The starting design was a 114-residue nanobody that lay against its target, the anti-CRISPR protein AcrIIC3, using all three CDR loops and part of its framework.

Target sequence: MSMKEHTKISPDTRRKVRKRDKDCCILCGRPWYLECAHYISRAQGGMGIPENLVMLCRDCHFKYDNGGYREEFKKYIRDYLNSTYKNWDEKKLVYDKYSWVGGSDED

Starting nanobody: QVQLVESGGGLVQAGGSLRLSCAASGSISGVLRAGWYRQAPGKQRELVAAIFGSGSILYADSVKGRFTLSRDNAKNTVYLQMNSLKPEDTAVYYCNVRDEDIYWGQGTQVTVSS

The two are predicted to dock like this:
Amino acid sequence: MSMKEHTKISPDTRRKVRKRDKDCCILCGRPWYLECAHYISRAQGGMGIPENLVMLCRDCHFKYDNGGYREEFKKYIRDYLNSTYKNWDEKKLVYDKYSWVGGSDED
Amino acid sequence: QVQLVESGGGLVQAGGSLRLSCAASGSISGVLRAGWYRQAPGKQRELVAAIFGSGSILYADSVKGRFTLSRDNAKNTVYLQMNSLKPEDTAVYYCNVRDEDIYWGQGTQVTVSS
């Protein structure tokens, strides 16, 4: 599978994330104009998996992607995901095309 | 199941201060986020401030520098210190906690007179 396929959000994954987030923006709590947003962007190889996805309203999503709020909002989204999943690991959210080469458990 | 009880609302003159408290019936350590929303008459409910699991705090732009959110895990209580209050801060303030579910308090009225 290509990076494009690994970073894509499947309909099933989108439904899981919407249900996990209770149909609300995780930042402001609004229940309308919700979008499923990558924490680590697709351009950076961020996978379309629930551990890398949050529901954001359009306004918060825009601010995260395009404004001076990106670094601030990144902190809150990271905190939310890290609190949601036991053993959440930011390093495992990026597609690694070399993972098939041979996995030793190295640091 | 978590029950939330707000207190500390009231009437205050512009420039004054109030401290809101939200006491939870269960532990709030490790919740995904806790904080305050407000709703003025005829307006939509809006976020005021939220504290996330590891302590990051998000403030609405309209309250930055004037309001301070804090959490006391030993007392299972979330506080909102509101300074330099303005008439536009007049609203019902709701405590909110997100864990596996979303919990809301019943609300406490804050009225800021000019």

Residues are numbered sequentially along each chain, not by an antibody scheme. All structures and effects on binding were computed, and none was tested experimentally.

The nanobody's CDR2 ran along the target helix bearing Tyr76, Asp79 and Tyr80, while CDR1 met the same helix around Ser83 and Thr84. CDR3 gathered around target Lys22. From the framework, Tyr37 and Leu47 covered target Cys28, Gln44 touched target Trp32, Asp61 hydrogen-bonded to target Tyr69, and Lys64 formed a salt bridge with target Glu72.

## Candidate 1

The first candidate was p.Ser54Arg/p.Glu100Ser/p.Ile102Leu. In CDR2, Ser54 had hydrogen-bonded to target Asp79; in CDR3, the Glu100 backbone and Ile102 had engaged target Lys22. Compared with the starting design, the variant was predicted to bind tighter, and it became the running best.

Arg54 kept the backbone bond to target Asp79 and added packing and hydrogen bonds with target Asn82, while binder Gly55 gained a backbone bond to Asp79. Ser100 preserved the bond to target Lys22, and Leu102 made no lasting contact. Arginine's longer reach may have helped, but no swap was tested alone.

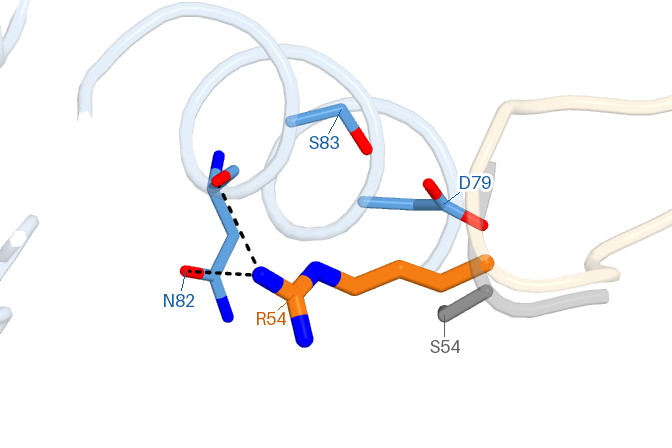
The p.Ser54Arg swap beside target Asp79, Asn82 and Ser83, with the old side chain gray, the new one orange and target residues blue. In every panel, a dashed line is a polar contact in that particular model; the text goes by what most predictions agree on, which may be fewer bonds.

## Candidate 2

The swap p.Arg98Gly removed a CDR3 side chain that had hydrogen-bonded to the target's Arg20 backbone and Tyr80 and rested against its Asp21 and Lys22. Introduced into the binder, it gave a severely compromised predicted affinity.

The variant could not be placed reliably on the target. Glycine probably removed a bridge between separate target segments and may also have loosened CDR3.

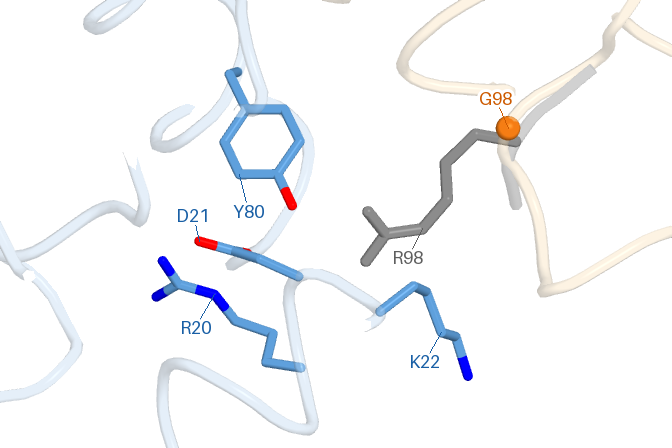
The p.Arg98Gly variant laid onto the earlier pose, near target Arg20, Asp21, Lys22 and Tyr80.

## Candidate 3

Next came p.Phe52Met/p.Arg98Ile/p.Ser100Gln. Phe52 in CDR2 had lain against target Tyr76, Asp79 and Tyr80, Arg98 had bridged target Arg20 and Tyr80, and Ser100 had bonded to target Lys22. Against the running best, the variant lost on predicted affinity.

Met52 no longer reached target Tyr80, Ile98 had no stable partner, and Gln100 kept the backbone bond. Binder Asp101 lost its salt bridge to target Lys22, although Leu58 gained contact with target Phe73. Uncovering Tyr80 plausibly contributed to the loss.

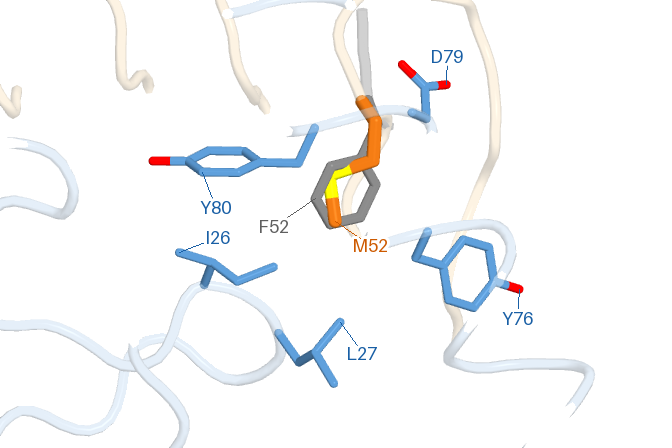
The p.Phe52Met swap among target Ile26, Leu27, Tyr76, Asp79 and Tyr80.

## Candidate 4

The swap p.Phe52Tyr added a hydroxyl to the ring that lay against target Tyr76, Asp79 and Tyr80. Set beside the running best, the variant was predicted to bind tighter, and it was carried forward.

Tyr52 retained those contacts and hydrogen-bonded to the backbone of target Ile26, while binder Arg98 gained packing against target Tyr80. The hydroxyl probably let one residue hold both the target's helix and its neighboring loop without sacrificing aromatic contact.

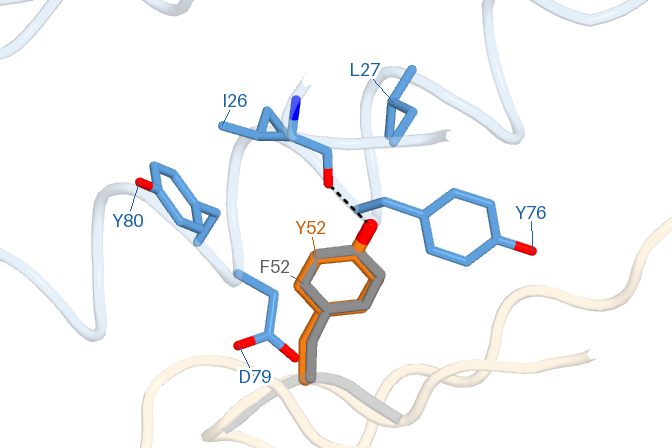
The p.Phe52Tyr swap among target Ile26, Leu27, Tyr76, Asp79 and Tyr80.

## Candidate 5

The swap p.Leu58Ile reshaped a CDR2 side chain nestled against target Leu27 and Tyr76. In the binder, it sharply reduced the computed affinity.

No dependable binding arrangement emerged. Isoleucine is as large as leucine and similarly hydrophobic but branches closer to the backbone, which suggests that this site was sensitive to shape.

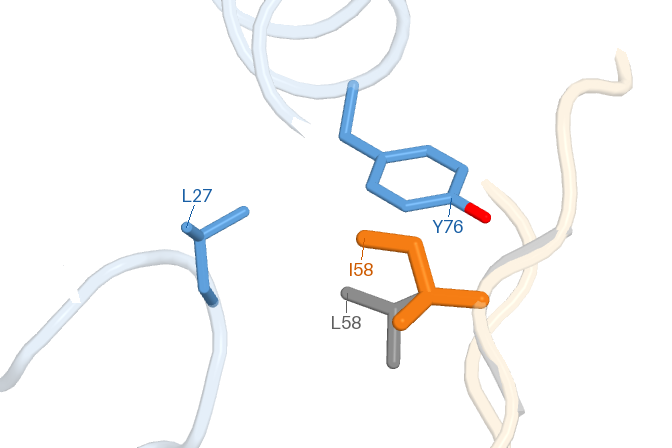
The p.Leu58Ile variant laid onto the earlier pose, near target Leu27 and Tyr76.

## Candidate 6

This candidate was p.Leu32Ser/p.Arg33Phe/p.Leu58Val. In CDR1 of the running best, Leu32 touched target Tyr80, Ser83 and Thr84, and Arg33 bonded to the backbone of target Ile26 and Leu27. Leu58 met target Leu27 and Tyr76. Against the running best, the variant lost heavily on predicted affinity.

The nanobody sat differently, with Ser32 at target Leu27 and Cys28, Phe33 on target Tyr76, and Val58 on target Tyr80 and Ser83. Changing several anchors together probably undermined the original orientation.

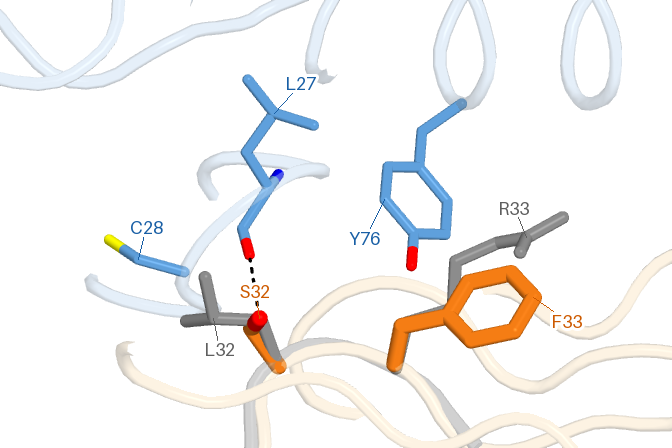
The p.Leu32Ser/p.Arg33Phe swaps near target Leu27, Cys28 and Tyr76, with the old binder laid onto the new pose.

## Candidate 7

The swaps p.Leu32Val/p.Tyr52Met/p.Leu58Ala altered residues that together covered the target helix from Tyr76 to Thr84 and reached target Ile26 and Leu27. Relative to the running best, the variant was expected to bind far more weakly.

Its position on the target was uncertain. Smaller side chains probably left gaps, and methionine could not replace the tyrosine hydroxyl.

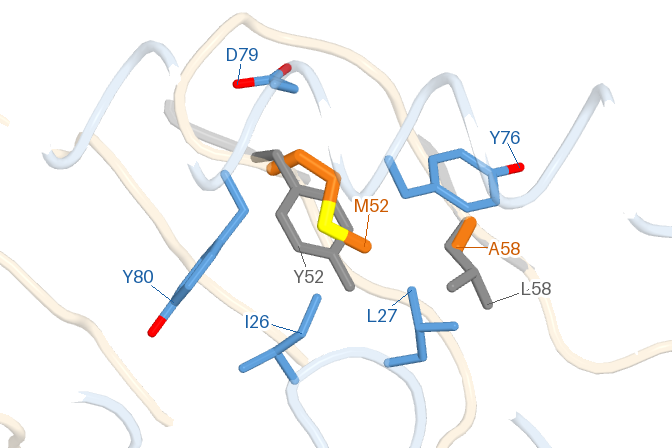
The p.Tyr52Met/p.Leu58Ala swaps laid onto the earlier pose, near target Ile26, Leu27, Tyr76 and Tyr80.

## Candidate 8

In p.Leu32Asn/p.Tyr52Glu/p.Asp101Glu, the old leucine and tyrosine had both contacted target Tyr80, whereas Asp101 had only grazed target Lys22. Together, the swaps greatly compromised the modeled affinity.

The complex had no convincing arrangement. Polar replacements probably suited this aromatic surface poorly, and Glu52 may have been repelled by target Asp79.

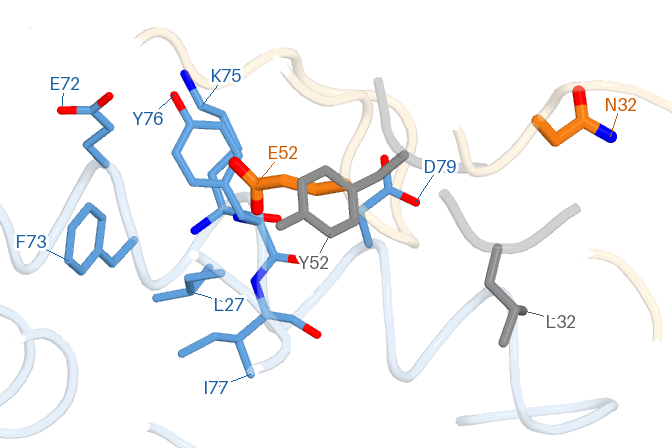
The p.Leu32Asn/p.Tyr52Glu swaps laid onto the earlier pose, with target residues including Leu27, Tyr76 and Asp79.

## Candidate 9

The swap p.Leu102Pro changed a CDR3 residue that, in the running best, leaned against target Lys22. The variant lost by a wide margin on predicted affinity.

Pro102 made no persistent contact. Binder Arg33 lost its bond to target Ile26, and Tyr37 its contact with target Gly29, although Arg98 gained interactions with target Arg20, Asp21 and Tyr80. Proline's constrained backbone may have distorted CDR3 and disturbed its neighbors.

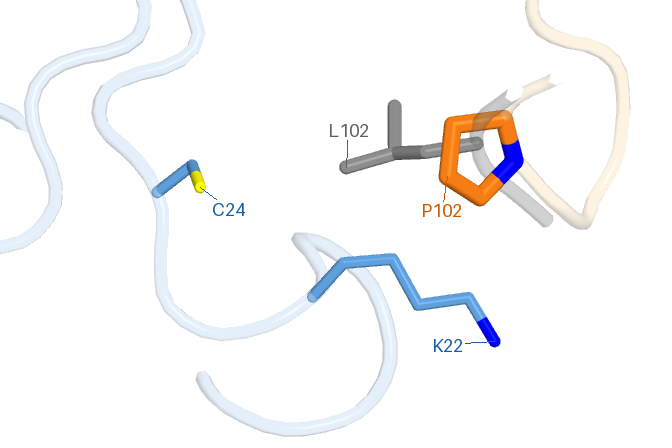
The p.Leu102Pro swap near target Lys22 and Cys24.

## Candidate 10

The swaps p.Arg54Glu/p.Leu58Ile/p.Leu102Phe replaced residues touching, respectively, target Asp79 and Asn82, Leu27 and Tyr76, and Lys22. Compared with the running best, the variant was predicted to bind much more weakly.

No trustworthy placement was found. Glu54 would have brought negative charge near target Asp79, but p.Leu58Ile alone had already caused a large loss, so the other swaps could not be judged.

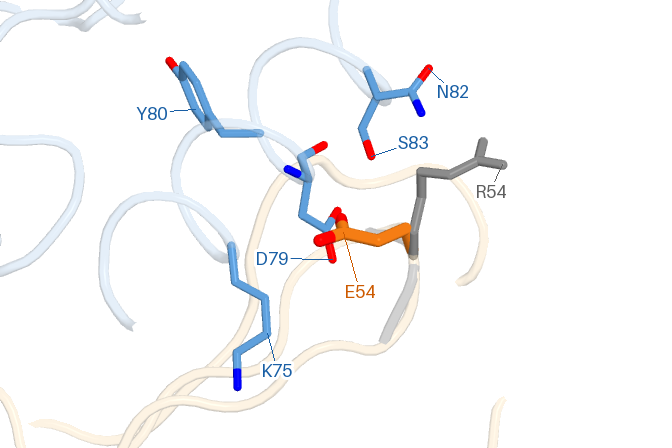
The p.Arg54Glu swap laid onto the earlier pose, with target residues including Asp79, Asn82 and Ser83.

## Candidate 11

The swap p.Ser100Gln lengthened a residue whose backbone bonded to target Lys22. Introduced into the binder, it left the predicted affinity roughly conserved, and the running best kept serine.

Gln100 made the same bond. Binder Arg98 shifted its hydrogen bonding from target Asp21 to Arg20 and Tyr80. Position 100 probably tolerated the swap because its contact came from the main chain.

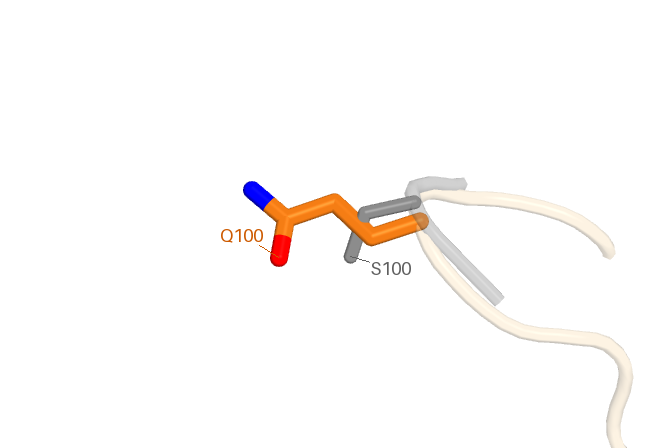
The p.Ser100Gln swap, with no target residue close enough to be drawn.

## Candidate 12

In p.Arg54Leu/p.Leu58Arg/p.Ser100Thr, the original residues had engaged target Asp79 and Asn82, Leu27 and Tyr76, and Lys22, respectively. Against the running best, the variant fell far behind on computed affinity.

Its binding geometry remained unresolved. A charge at the hydrophobic position 58 was one plausible cause, and the loss of positive charge near target Asp79 another.

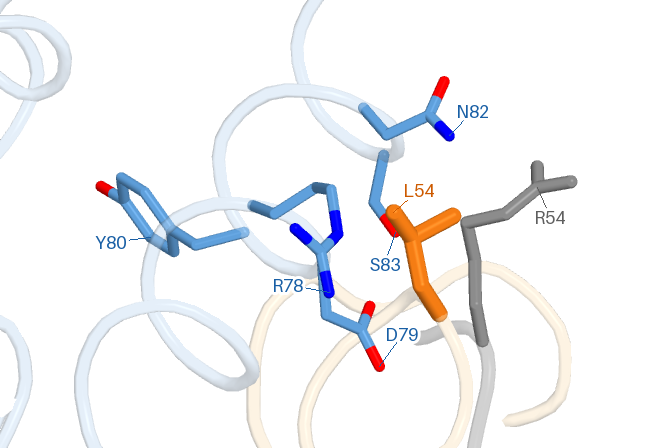
The p.Arg54Leu swap laid onto the earlier pose, with target residues including Arg78, Asp79 and Asn82.

## Candidate 13

The swap p.Leu102Arg replaced the leucine beside target Lys22. Versus the running best, the variant was expected to bind far more weakly.

It settled into no reliable pose. Leucine can lie along the hydrocarbon part of a lysine, whereas arginine may have repelled the charged tip.

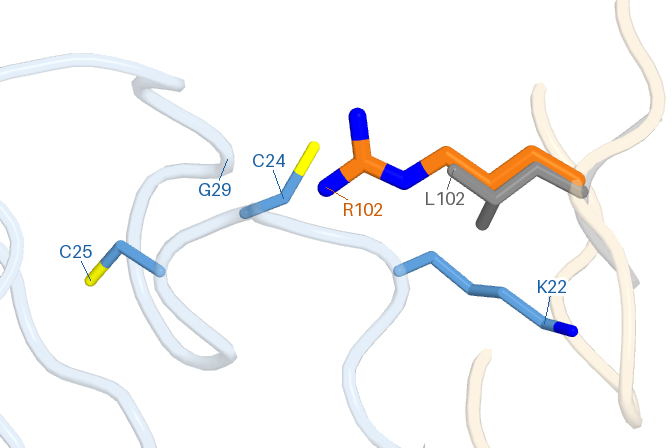
The p.Leu102Arg variant laid onto the earlier pose, near target Lys22, Cys24, Cys25 and Gly29.

## Candidate 14

The swap p.Arg33Ser shortened the CDR1 residue that bonded to the backbone of target Ile26 and Leu27. In the binder, it severely compromised the predicted affinity.

Ser33 found no steady partner, and binder Ser56 lost its packing against target Asp79. Serine can donate a hydrogen bond, but it was probably too short to reach the target loop.

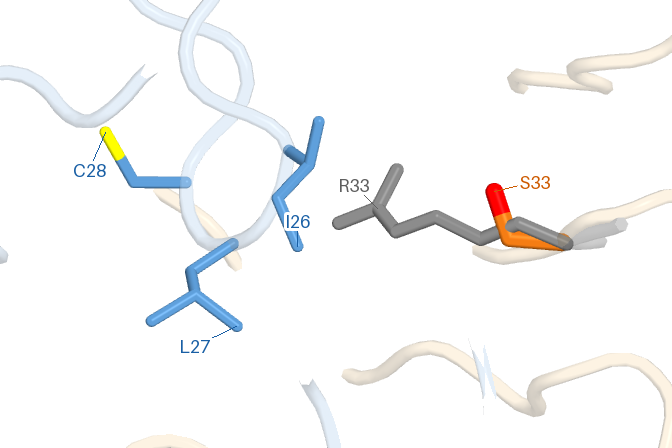
The p.Arg33Ser swap near target Ile26, Leu27 and Cys28.

## Candidate 15

The swap p.Arg98Glu reversed the charge of a residue that bonded to the target's Asp21 backbone and lay against its Tyr80. Against the running best, the variant lost heavily on modeled affinity.

The nanobody adopted another pose, in which Glu98 formed a salt bridge with target Lys63 and a hydrogen bond with target Tyr69. Glutamate could not donate arginine's hydrogen bonds and was probably unwelcome near the acidic Asp21.

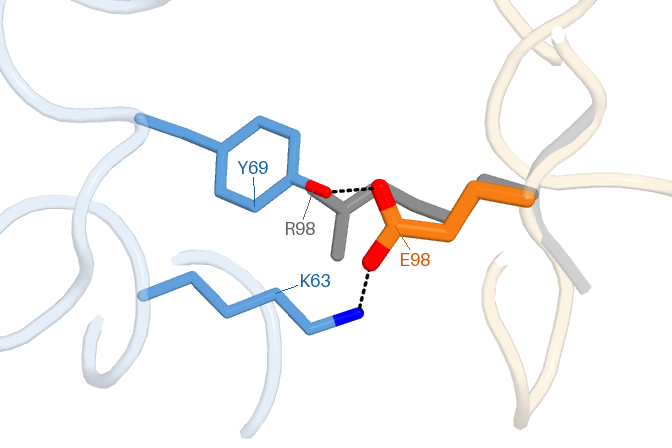
The p.Arg98Glu swap near target Lys63 and Tyr69, with the old binder laid onto the new pose.

## Candidate 16

This candidate was p.Ser56Val/p.Leu58Lys/p.Ser100Ala. Ser56 had touched target Tyr76 and hydrogen-bonded to target Asp79, Leu58 had met target Leu27 and Tyr76, and Ser100 had bonded to target Lys22. Beside the running best, the variant was predicted to bind much more weakly.

Its contacts could not be assigned with confidence. Valine lacked serine's hydroxyl and lysine brought charge to a hydrophobic patch, either of which might have been costly.

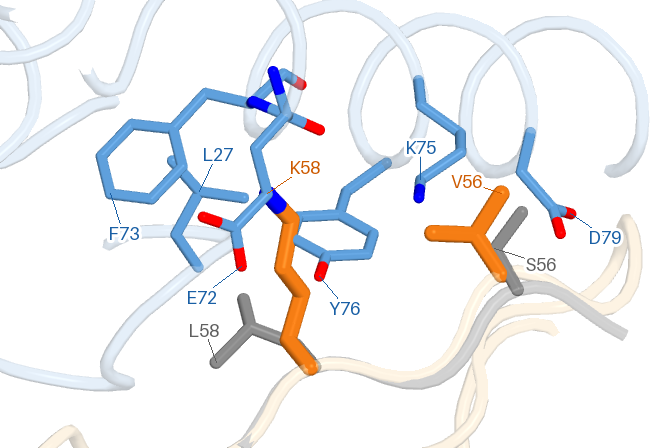
The p.Ser56Val/p.Leu58Lys swaps laid onto the earlier pose, with target residues including Leu27, Tyr76 and Asp79.

## Candidate 17

The swaps p.Gly55Glu/p.Ser56Asp/p.Ile57Leu changed a CDR2 stretch in which Gly55 and Ser56 bonded to target Asp79 and the Ile57 backbone to target Tyr76. Together, they gave a greatly reduced computed affinity.

No well-defined complex resulted. The acidic side chains probably repelled Asp79, and replacing glycine may have strained the turn.

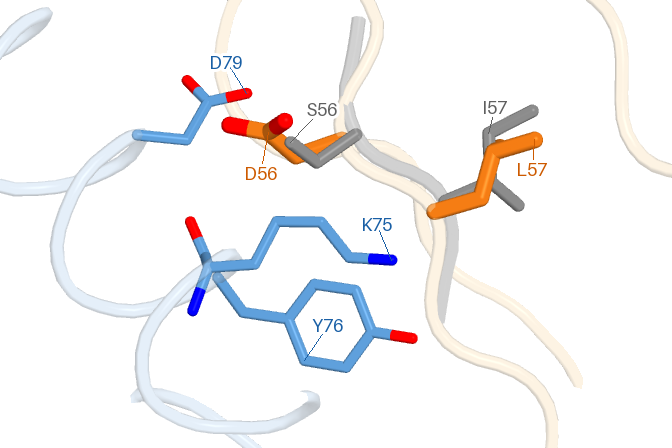
The p.Ser56Asp/p.Ile57Leu swaps laid onto the earlier pose, near target Lys75, Tyr76 and Asp79.

## What the predictions favored

The best design overall was candidate 4, carrying p.Phe52Tyr/p.Ser54Arg/p.Glu100Ser/p.Ile102Leu. Its predicted binding was far better than that of the starting design.

Final nanobody: QVQLVESGGGLVQAGGSLRLSCAASGSISGVLRAGWYRQAPGKQRELVAAIYGRGSILYADSVKGRFTLSRDNAKNTVYLQMNSLKPEDTAVYYCNVRDSDLYWGQGTQVTVSS

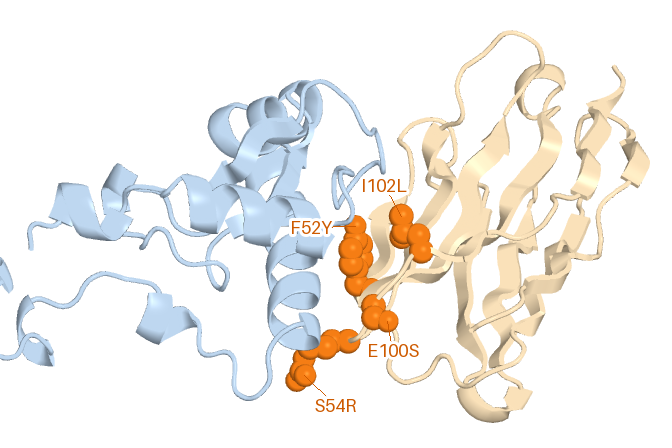
The final complex, with the target pale blue, the binder pale orange and side chains that differ from the start as orange spheres.

The predictions favored a binder that held both the target helix around Tyr76 to Tyr80 and the target loop around Ile26 to Cys28. On the nanobody, tyrosine at 52 spanned the two, with leucines at 32 and 58 supplying hydrophobic contact. The backbone of residues 53 to 56 and the Ser56 hydroxyl surrounded target Asp79, and arginine at 54 suited that setting, although its benefit was never isolated. Arginines at 33 and 98 provided long hydrogen-bond donors to the target backbone. Leucine fitted at 102, while position 100 accepted serine or glutamine about equally.

The predictions disfavored shortening binder Arg33 or Arg98, reversing the charge at 98, placing proline or arginine at 102, and even exchanging Leu58 for isoleucine. Acidic residues in CDR2, near target Asp79, also appeared best avoided, although that evidence came only from combined swaps.